The starting design was an antibody Fv directed at an FHA domain-containing protein from Actinomycetes, and the modelling could not place it on that target with any confidence. All structures and binding outcomes here came from prediction, with no experiment behind them.

Target: MKSPFDAQPSVTVAGGAAIGRNPASVGGRTPVVIASPGRLLSRTHVLVDVDENGRILVTDADSANGVELDMTPPVQLTPGVPCVIAPGTTLVLGDVRCTIRLV

Starting design: VH: EVQLVESGGGVVQPGGSLRLSCAASGFTFSSSVMHWVRQAPGKGLEWVSVISGSGGYTYYADSVKGRFSISRDDSKNSLYLQMNSLRTEDTALYYCAKLRPPGPDEIGKNNPGLDVWGQGTTVTVSS VL: QSVLTQPPSASGTPGQRVTISCSGSSSNIGSYNVNWYQQLPGTAPKLLIYSNNNRPSGVPDRFSGSKSGTSASLAISGLQSEDEADYYCAAPDKKTPLVFGGGTKLTVL

Predicted starting complex, target first:
């Protein structure tokens, strides 16, 4: 049984985010640090942005293990190329899973 | 009309430098992913470099890493390629190209392709 | 040679169906979608197929793409003389954001 406070960390940011083990602030985006027990998450792994039409864009930031959308069938992102996702889509980032929502 | 126009090509000696420019019009440049692609005379296409819409991601072919630098100036709708330490094998027609933006119903489309290309600018590196 | 392997040439007569293959590996075509470009003589490349099997507006439906495993194929049905061009497959790779095949010169006899 896990504590509610330990089991479901979430981070809310205004604007864009750069997600990884130790991400730099890329293009004015907010760094979002996520623990990667297996260390399969890159330092800066994925960029998340929202465009002027409210669409969520994710970009693989040249990660070592890639970015996969948890869909049926799974979709592997093209490095450096923004991909539109639906709110609530889960990203597979090496040994870490991250769900993206609009709030 | 969507248009890309390259300029800045020329003839240089090995070890020289050139700066290529690509003027964009007819689309929202600041959100567009941009590429440089080159083609040596009589040869195939070779990818050179990419820059993301916000400029936060850049990447280079191994053949040009450390010598070429891609940049953009969104206020001028312009893409640049700074080429240093030029070699004879850099001789080519250099194209700029833009990545096709995803359409409204293209959730999960992850390789939309380069849909607009310029006509290229020629770089010749020779003694 | 090229990371993506294409035959250097292909040919057909008007009305025929021809295919152009593109062979890669698990690090590129096996992991990522494939685009195709047409380059008419003396012109810039044109996007012909994106994301394996989608046609941009203005590309005739006689052009089609497919992907299986680590290989991709461009098919041209109802071959026409204006289809004489160079054709390139392209895909991301785990090491490089974009790689092109070596190109196939299609001759219409």
């Amino acid at each position: 049984m896990k504590s509610p406070f330990d089991a479901q960390p979430s981070v809310t940011v205004a604007g864009g985010a750069a997600i990884g083990r130790n991400p730099a602030s890329v293009g004015g985006r907010t760094p979002v640090v996520i623990a990667s027990p297996g260390r399969l998450l890159s330092r800066t792994h994925v960029l998340v942005d929202v465009d002027e039409n409210g669409r969520i864009l994710v970009t693989d930031a040249d990660s070592a293990n890639g970015v996969e959308l948890d869909m049926t069938p799974p979709v592997q992102l093209t490095p450096g190329v923004p991909c539109v996702i639906a709110p609530g889509t889960t990203l597979v980032l090496g040994d870490v899973r991250c769900t993206i929502r609009l709030v | 009309e969507v248009q890309l126009v390259e300029s800045g090509g020329g003839v240089v000696q090995p070890g020289g430098s050139l700066r290529l420019s690509c003027a964009a019009s007819g689309f929202t440049f600041s959100s567009s992913v941009m590429h440089w692609v080159r083609q040596a005379p009589g040869k195939g296409l070779e990818w050179v470099s990419v820059i993301s819409g916000s400029g936060g991601y850049t990447y280079y072919a191994d053949s040009v890493k450390g010598r070429f630098s891609i940049s953009r100036d969104d206020s001028k709708n312009s893409l640049y390629l700074q080429m240093n330490s030029l070699r004879t094998e850099d001789t080519a027609l250099y194209y700029c190209a833009k990545l096709r933006p995803p359409g409204p119903d293209e959730i999960g489309k992850n390789n939309p392709g380069l849909d607009v290309w310029g006509q290229g600018t020629t770089v010749t590196v020779s003694s | 040679q090229s990371v993506l392997t294409q035959p250097p040439s292909a040919s057909g007569t008007p009305g025929q169906r021809v295919t152009i293959s593109c062979s890669g590996s698990s690090s590129n075509i096996g992991s990522y979608n494939v685009n195709w470009y047409q380059q008419l003589p003396g012109t810039a490349p044109k996007l012909l197929i994106y994301s394996n099997n989608n046609r941009p507006s203005g590309v005739p439906d006689r052009f089609s793409g497919s992907k299986s495993g680590t290989s991709a194929s461009l098919a041209i049905s109802g071959l026409q003389s204006e289809d004489e061009a160079d054709y390139y497959c392209a895909a991301p790779d785990k090491k490089t954001p974009l790689v092109f095949g070596g190109g196939t010169k299609l001759t219409v006899l």

Residues are numbered sequentially along each chain. Each trial was made from, and compared with, the best design so far, called the parent.

## Trial 1: heavy S54N/Y59N and light Y32D

Heavy S54N/Y59N with light Y32D seemed to hurt predicted binding. The substitutions put amides into CDR-H2 and an acid into CDR-L1, removing an aromatic ring from each loop. Neither design had a dependable pose, so the loss could not be traced to any contact or single substitution.

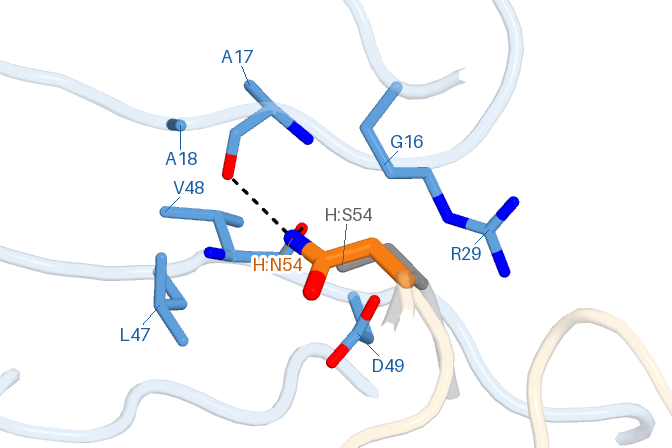
Heavy S54N near target R29, L47 and D49, with the old binder laid onto the new pose (old side chain gray, new one orange, target residues blue). Throughout, dashed lines are the polar contacts of just the one model drawn; only those that persist from model to model count as bonds in the text.

## Trial 2: heavy P104Q

The binder carrying heavy P104Q was predicted to bind less well than the parent. Replacing proline may have loosened CDR-H3, but both placements were too uncertain to read contacts from.

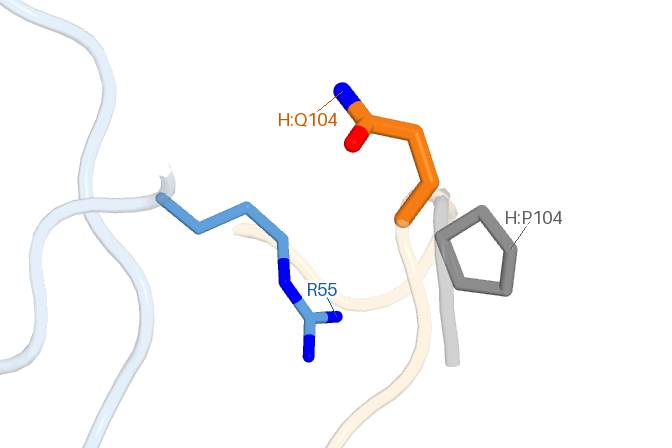
Heavy P104Q beside target R55.

## Trial 3: light P92L

Between light P92L and the parent, the computed advantage went to the parent. Leucine brought more hydrophobic bulk and backbone freedom to CDR-L3, and the Fv still found no definite seat.

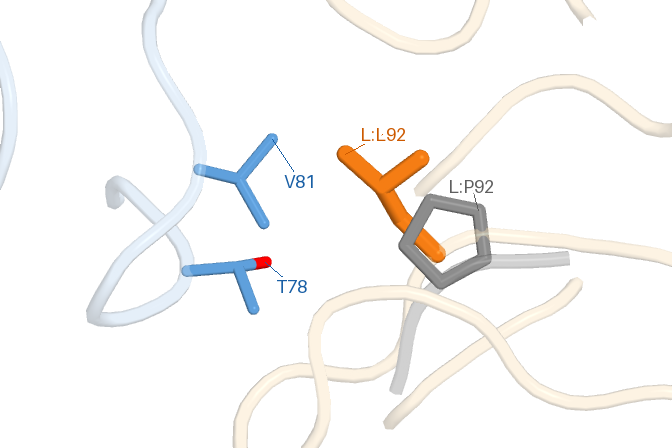
Light P92L near target T78 and V81, with the old binder laid onto the new pose.

## Trial 4: heavy G103Q

Heavy G103Q appeared to weaken modelled binding. Glycine permits backbone angles that other residues resist, which might have mattered in this proline-rich stretch of CDR-H3, although there was no trustworthy interface to check that against.

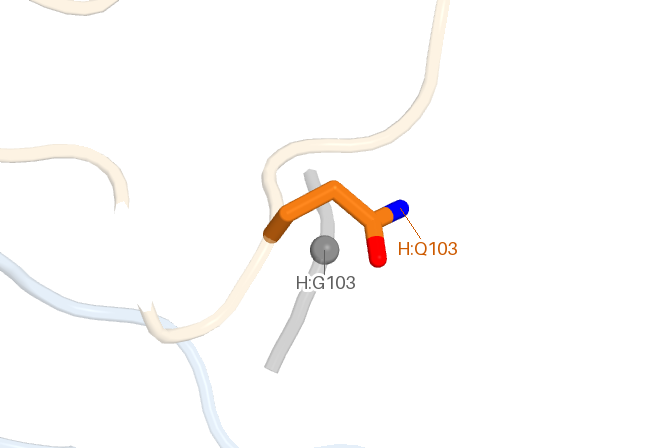
Heavy G103Q, with the old binder laid onto the new pose and no target residue near enough to draw.

## Trial 5: heavy L99K

With heavy L99K, the binder fell short of the parent in predicted binding. A positive charge replaced a hydrophobic side chain at the base of CDR-H3, and the pose remained unresolved.

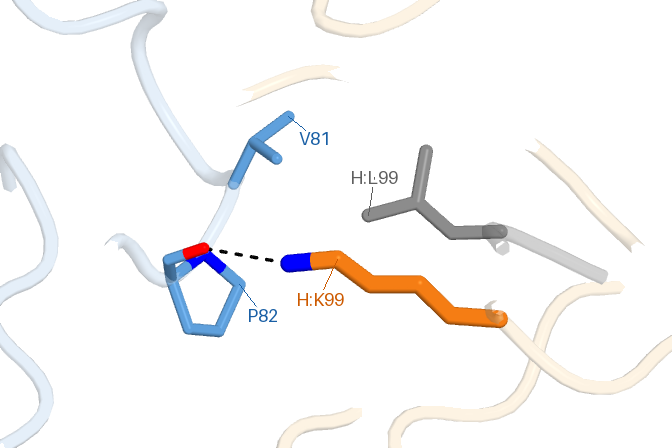
Heavy L99K near target V81 and P82.

## Trial 6: heavy G108I

Heavy G108I lost to the parent on computed binding. A branched side chain could have restricted the CDR-H3 backbone, but with neither design reliably placed, that was conjecture.

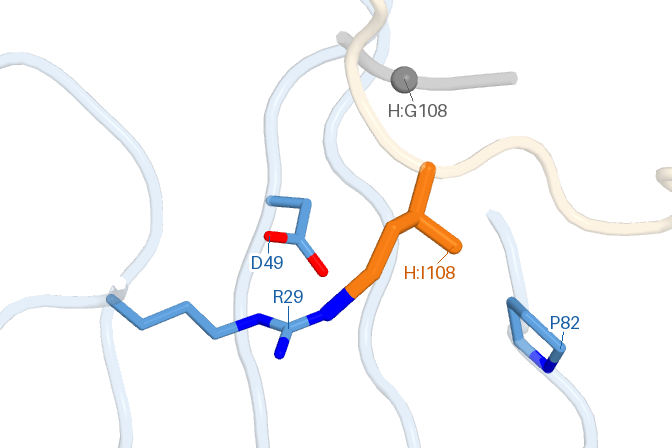
Heavy G108I near target R29, D49 and P82, with the old binder laid onto the new pose.

## Trial 7: heavy P102L

Heavy P102L looked harmful to predicted binding. It traded another constraining CDR-H3 proline for a more flexible residue, and no credible pose emerged to explain the result. The starting design remained the parent.

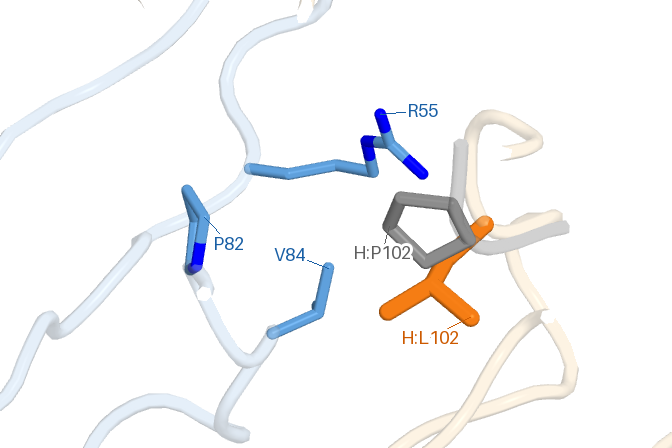
Heavy P102L near target R55, P82 and V84.

## Trial 8: heavy K109D

The binder carrying heavy K109D far outperformed the parent in predicted binding. With this charge reversal in CDR-H3, the Fv took up a defined pose for the first time. Yet heavy D109 only grazed target C83, too little to explain so large a gain. Perhaps the lysine's length or charge had obstructed the approach, or aspartate favored a loop shape that fitted the target. This variant became the parent.

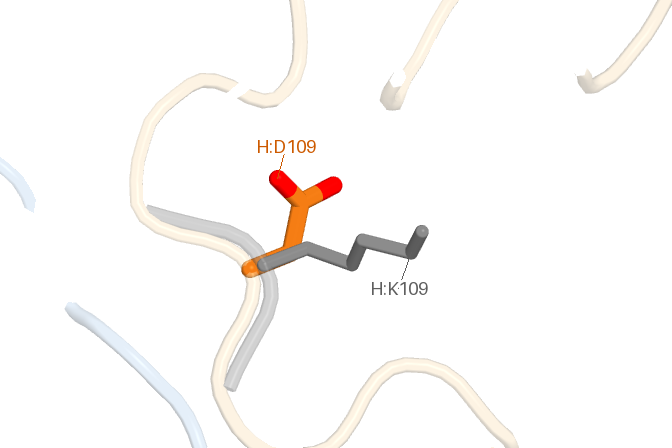
Heavy K109D, with no target residue near enough to draw.

## Trial 9: heavy Y57F

Heavy Y57F against the parent was roughly a tie in modelled binding. In CDR-H2, the tyrosine had rested against target D62, P79 and G80, whereas phenylalanine lay against target V26, L47 and A61. Without its hydroxyl, the ring apparently exchanged one patch for a more hydrophobic one of similar worth. The parent was kept.

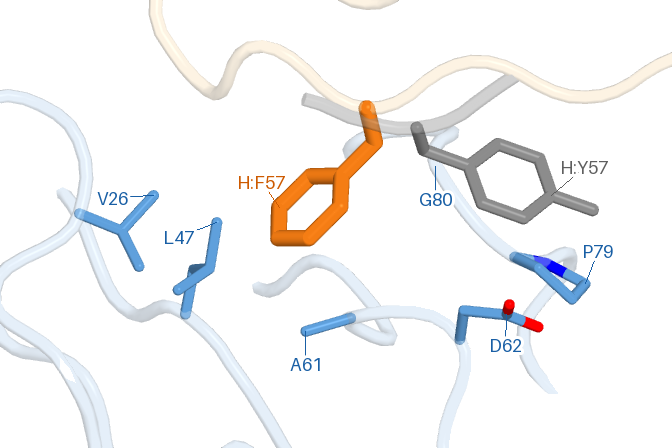
Heavy Y57F among target V26, L47, A61, D62, P79 and G80.

## Trial 10: heavy Y57L

Heavy Y57L seemed to help predicted binding. Leucine gave up the tyrosine's contacts with target D62, P79 and G80 and leaned on target A61 instead. Nearby heavy Y59 took over the vacated surface, packing against target P79 and G80 and hydrogen bonding to the backbone of target D62. Since phenylalanine had brought no gain, the likely benefit was a smaller, nonaromatic side chain that let its neighbor settle. The substitution was carried forward.

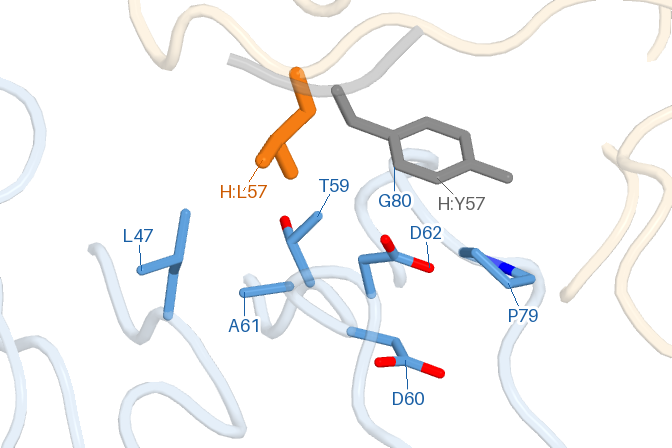
Heavy Y57L among target A61, D62, P79 and G80.

## Trial 11: heavy I107S/D109Y and light K95R

The variant with heavy I107S/D109Y and light K95R underperformed the parent in computed binding. Heavy I107 had packed against target V84 and I85, while serine merely brushed these and target A86. Heavy Y109, like the aspartate, hardly reached target C83. In CDR-L3, light K95's hydrogen bond to the backbone of target S63 gave way to one from arginine to the backbone of target A64, and light Y32 gained one to the backbone of target L77. Lost hydrophobic packing was a plausible cause, though no substitution was isolated.

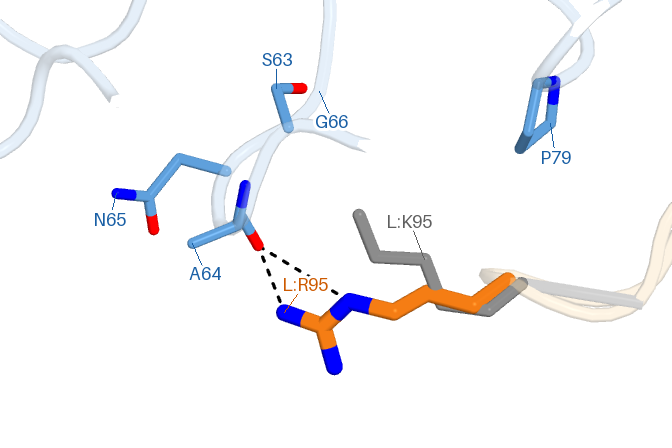
Light K95R near target S63, A64 and N65.

## Trial 12: heavy G103D and light S31Y/Y32L

Setting heavy G103D with light S31Y/Y32L against the parent gave the parent a large predicted advantage. The backbone of heavy G103 had hydrogen bonded to target R55, light S31 had skimmed target Q76, and light Y32 had lain against target Q76 and T78. The variant could no longer be placed reliably. Losing the glycine or the light Y32 ring could have contributed, but the effects could not be separated.

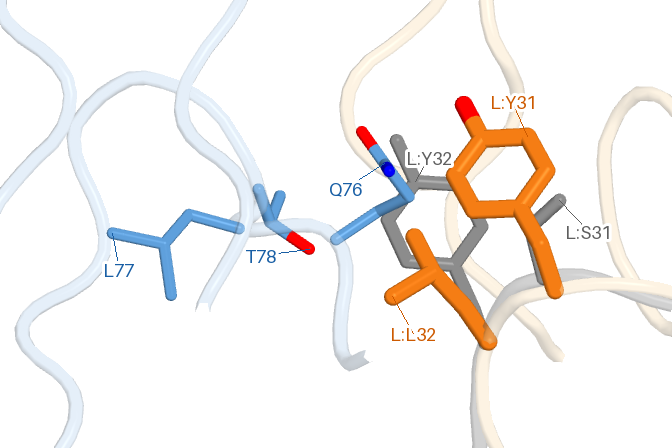
Light S31Y/Y32L near target Q76, L77 and T78, with the variant laid onto the parent's pose.

## Trial 13: heavy G103D/I107G/N110L

Heavy G103D/I107G/N110L appeared to damage modelled binding severely, and the defined pose disappeared. In the parent, heavy G103 had bonded to target R55 and heavy I107 had covered target V84 and I85. Heavy N110 had packed against target V75, hydrogen bonded to the backbone of target Q76, and used its own backbone to bond to target T78. Leucine has no polar side-chain group and glycine offers almost no packing surface, so several CDR-H3 supports probably failed together.

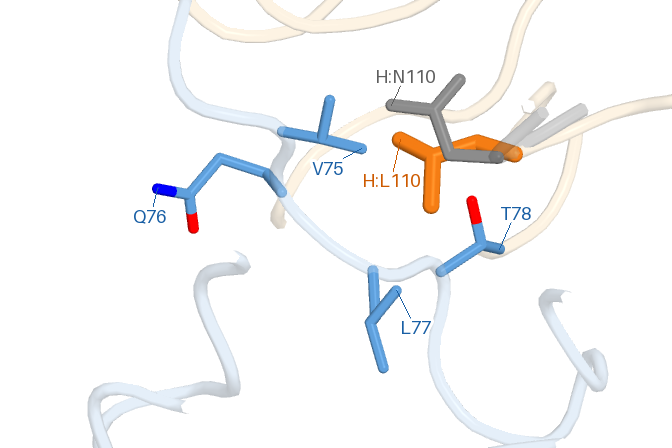
Heavy N110L near target V75, Q76 and T78, with the variant laid onto the parent's pose.

## Trial 14: heavy P104Y

The binder carrying heavy P104Y trailed the parent in predicted binding. Proline had made only glancing contact with target R55, and tyrosine found no lasting partner, so contacts explained little. Glutamine had also lost here, suggesting that the proline served to shape the loop.

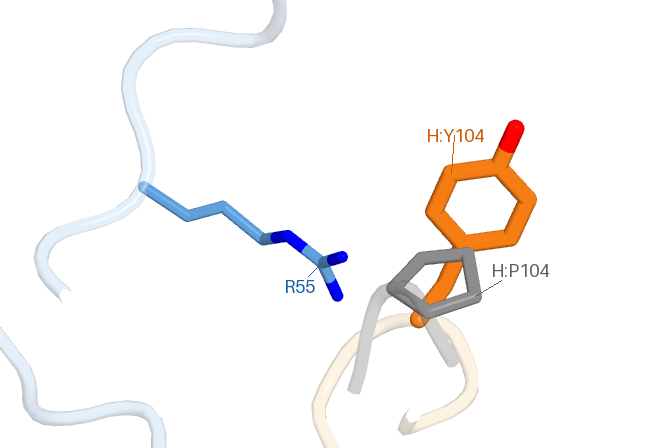
Heavy P104Y beside target R55.

## Trial 15: heavy V33Y

Between heavy V33Y and the parent, computed binding favored the parent by a wide margin. The CDR-H1 valine had sat against target P82. Tyrosine kept that contact, reached target T59 and G80, and hydrogen bonded to the threonine. Heavy L57 also gained packing against target L47, as did heavy L99 against target P82. These added contacts did not account for the loss; possibly the large ring forced a poorer fit in a space suited to valine.

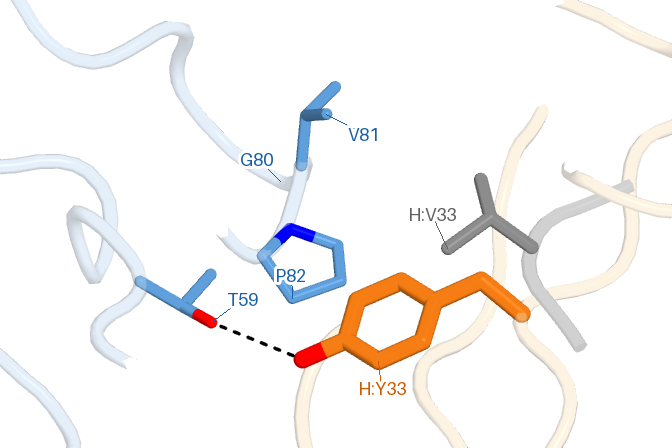
Heavy V33Y among target T59, G80, V81 and P82.

## Trial 16: heavy P101I

Heavy P101I seemed to matter little for predicted binding. This CDR-H3 proline had no persistent contact with the target, and isoleucine only just reached target R55, consistent with a position at the margin of the interface. The parent stayed as it was.

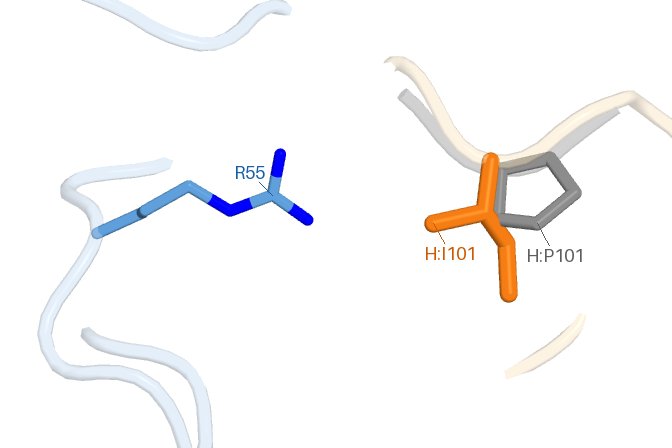
Heavy P101I beside target R55.

## Trial 17: light Y32D

With light Y32D alone, the binder fell far below the parent in modelled binding. The tyrosine had packed against target Q76 and T78, and with aspartate the Fv had no convincing pose at all. A short, charged side chain was presumably a poor stand-in for a broad ring on that loop. The earlier combinations that put aspartate or leucine here had lost as well, and this trial showed that replacing the tyrosine could be enough.

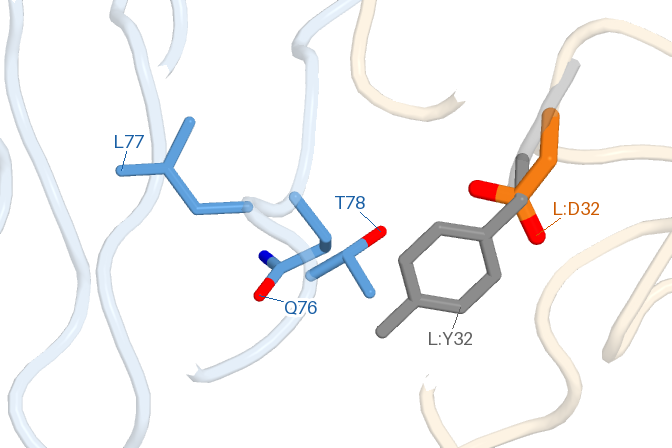
Light Y32D near target Q76, L77 and T78.

## Trial 18: heavy S54D/G55F/P101I

Heavy S54D/G55F/P101I took the predicted advantage over the parent. In CDR-H2, heavy S54 had lacked a stable partner, whereas aspartate formed a salt bridge with target R29. Heavy G55 had scarcely met target V26, whereas phenylalanine packed against the hydrophobic target V26 and L47. Heavy I101 again grazed target R55.

Elsewhere, heavy L57 gained packing against target D62, and heavy I107 against target M71. Heavy Y59 shifted its hydrogen bond from the backbone of target D62 to the side chain and left target G80, while heavy G103 lost its bond to target R55. Because heavy P101I alone had been about neutral, the CDR-H2 pair probably supplied the gain, though neither was tested separately. All three substitutions were kept.

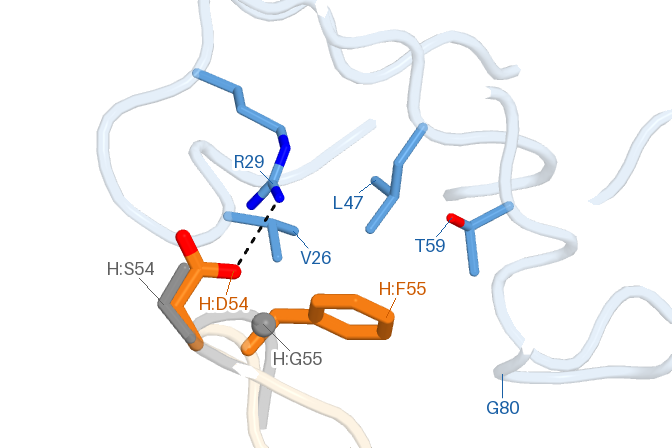
Heavy S54D/G55F near target V26, R29 and L47.

## The resulting design

The best design came from trial 18 and was predicted to bind far better than the start, with a confidently modelled interface. It carried heavy S54D/G55F/Y57L/P101I/K109D and an unchanged light chain.

Final design: VH: EVQLVESGGGVVQPGGSLRLSCAASGFTFSSSVMHWVRQAPGKGLEWVSVISGDFGLTYYADSVKGRFSISRDDSKNSLYLQMNSLRTEDTALYYCAKLRIPGPDEIGDNNPGLDVWGQGTTVTVSS VL: QSVLTQPPSASGTPGQRVTISCSGSSSNIGSYNVNWYQQLPGTAPKLLIYSNNNRPSGVPDRFSGSKSGTSASLAISGLQSEDEADYYCAAPDKKTPLVFGGGTKLTVL

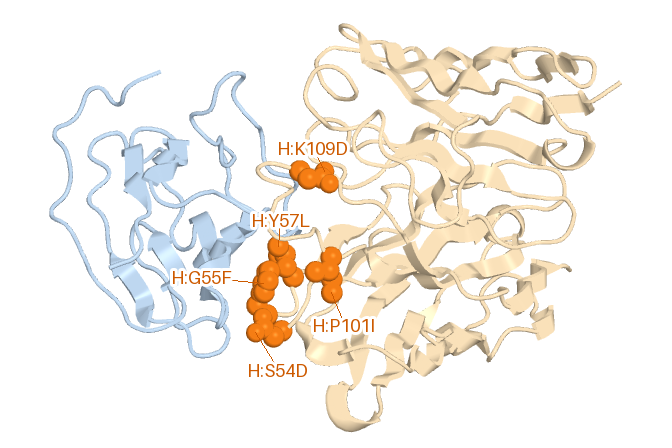
The whole final complex, with the target pale blue, the binder pale orange and the side chains that differ from the start as orange spheres.

The predictions favored a CDR-H3 lying along the target loop from V75 to A86. That meant a bulky aliphatic side chain at heavy I107 against target M71, V84, I85 and A86, and nonpolar heavy L99 and P112 against target V81. Hydrogen bonds ran from the amide of heavy N110 to the backbone of target Q76, and from the backbones of heavy P102, G108 and N110 to target R55, V84 and T78, respectively. Aspartate was much preferred to lysine at heavy 109 despite making little contact, and the tyrosine at light 32, resting on target T78, was worth preserving.

In CDR-H2, the favored arrangement paired an acid at heavy 54, facing target R29, with a hydrophobic ring at heavy 55, over target V26 and L47. Small heavy S52 sat against target G80, and leucine at heavy 57 apparently left room for heavy Y59 to reach target D62 and P79.

The predictions argued against a large ring at heavy 33, an acid at light 32 and replacing the proline at heavy 104. Less directly, they also disfavored shrinking heavy I107, making heavy N110 nonpolar, or adding side chains at heavy G103 and G108.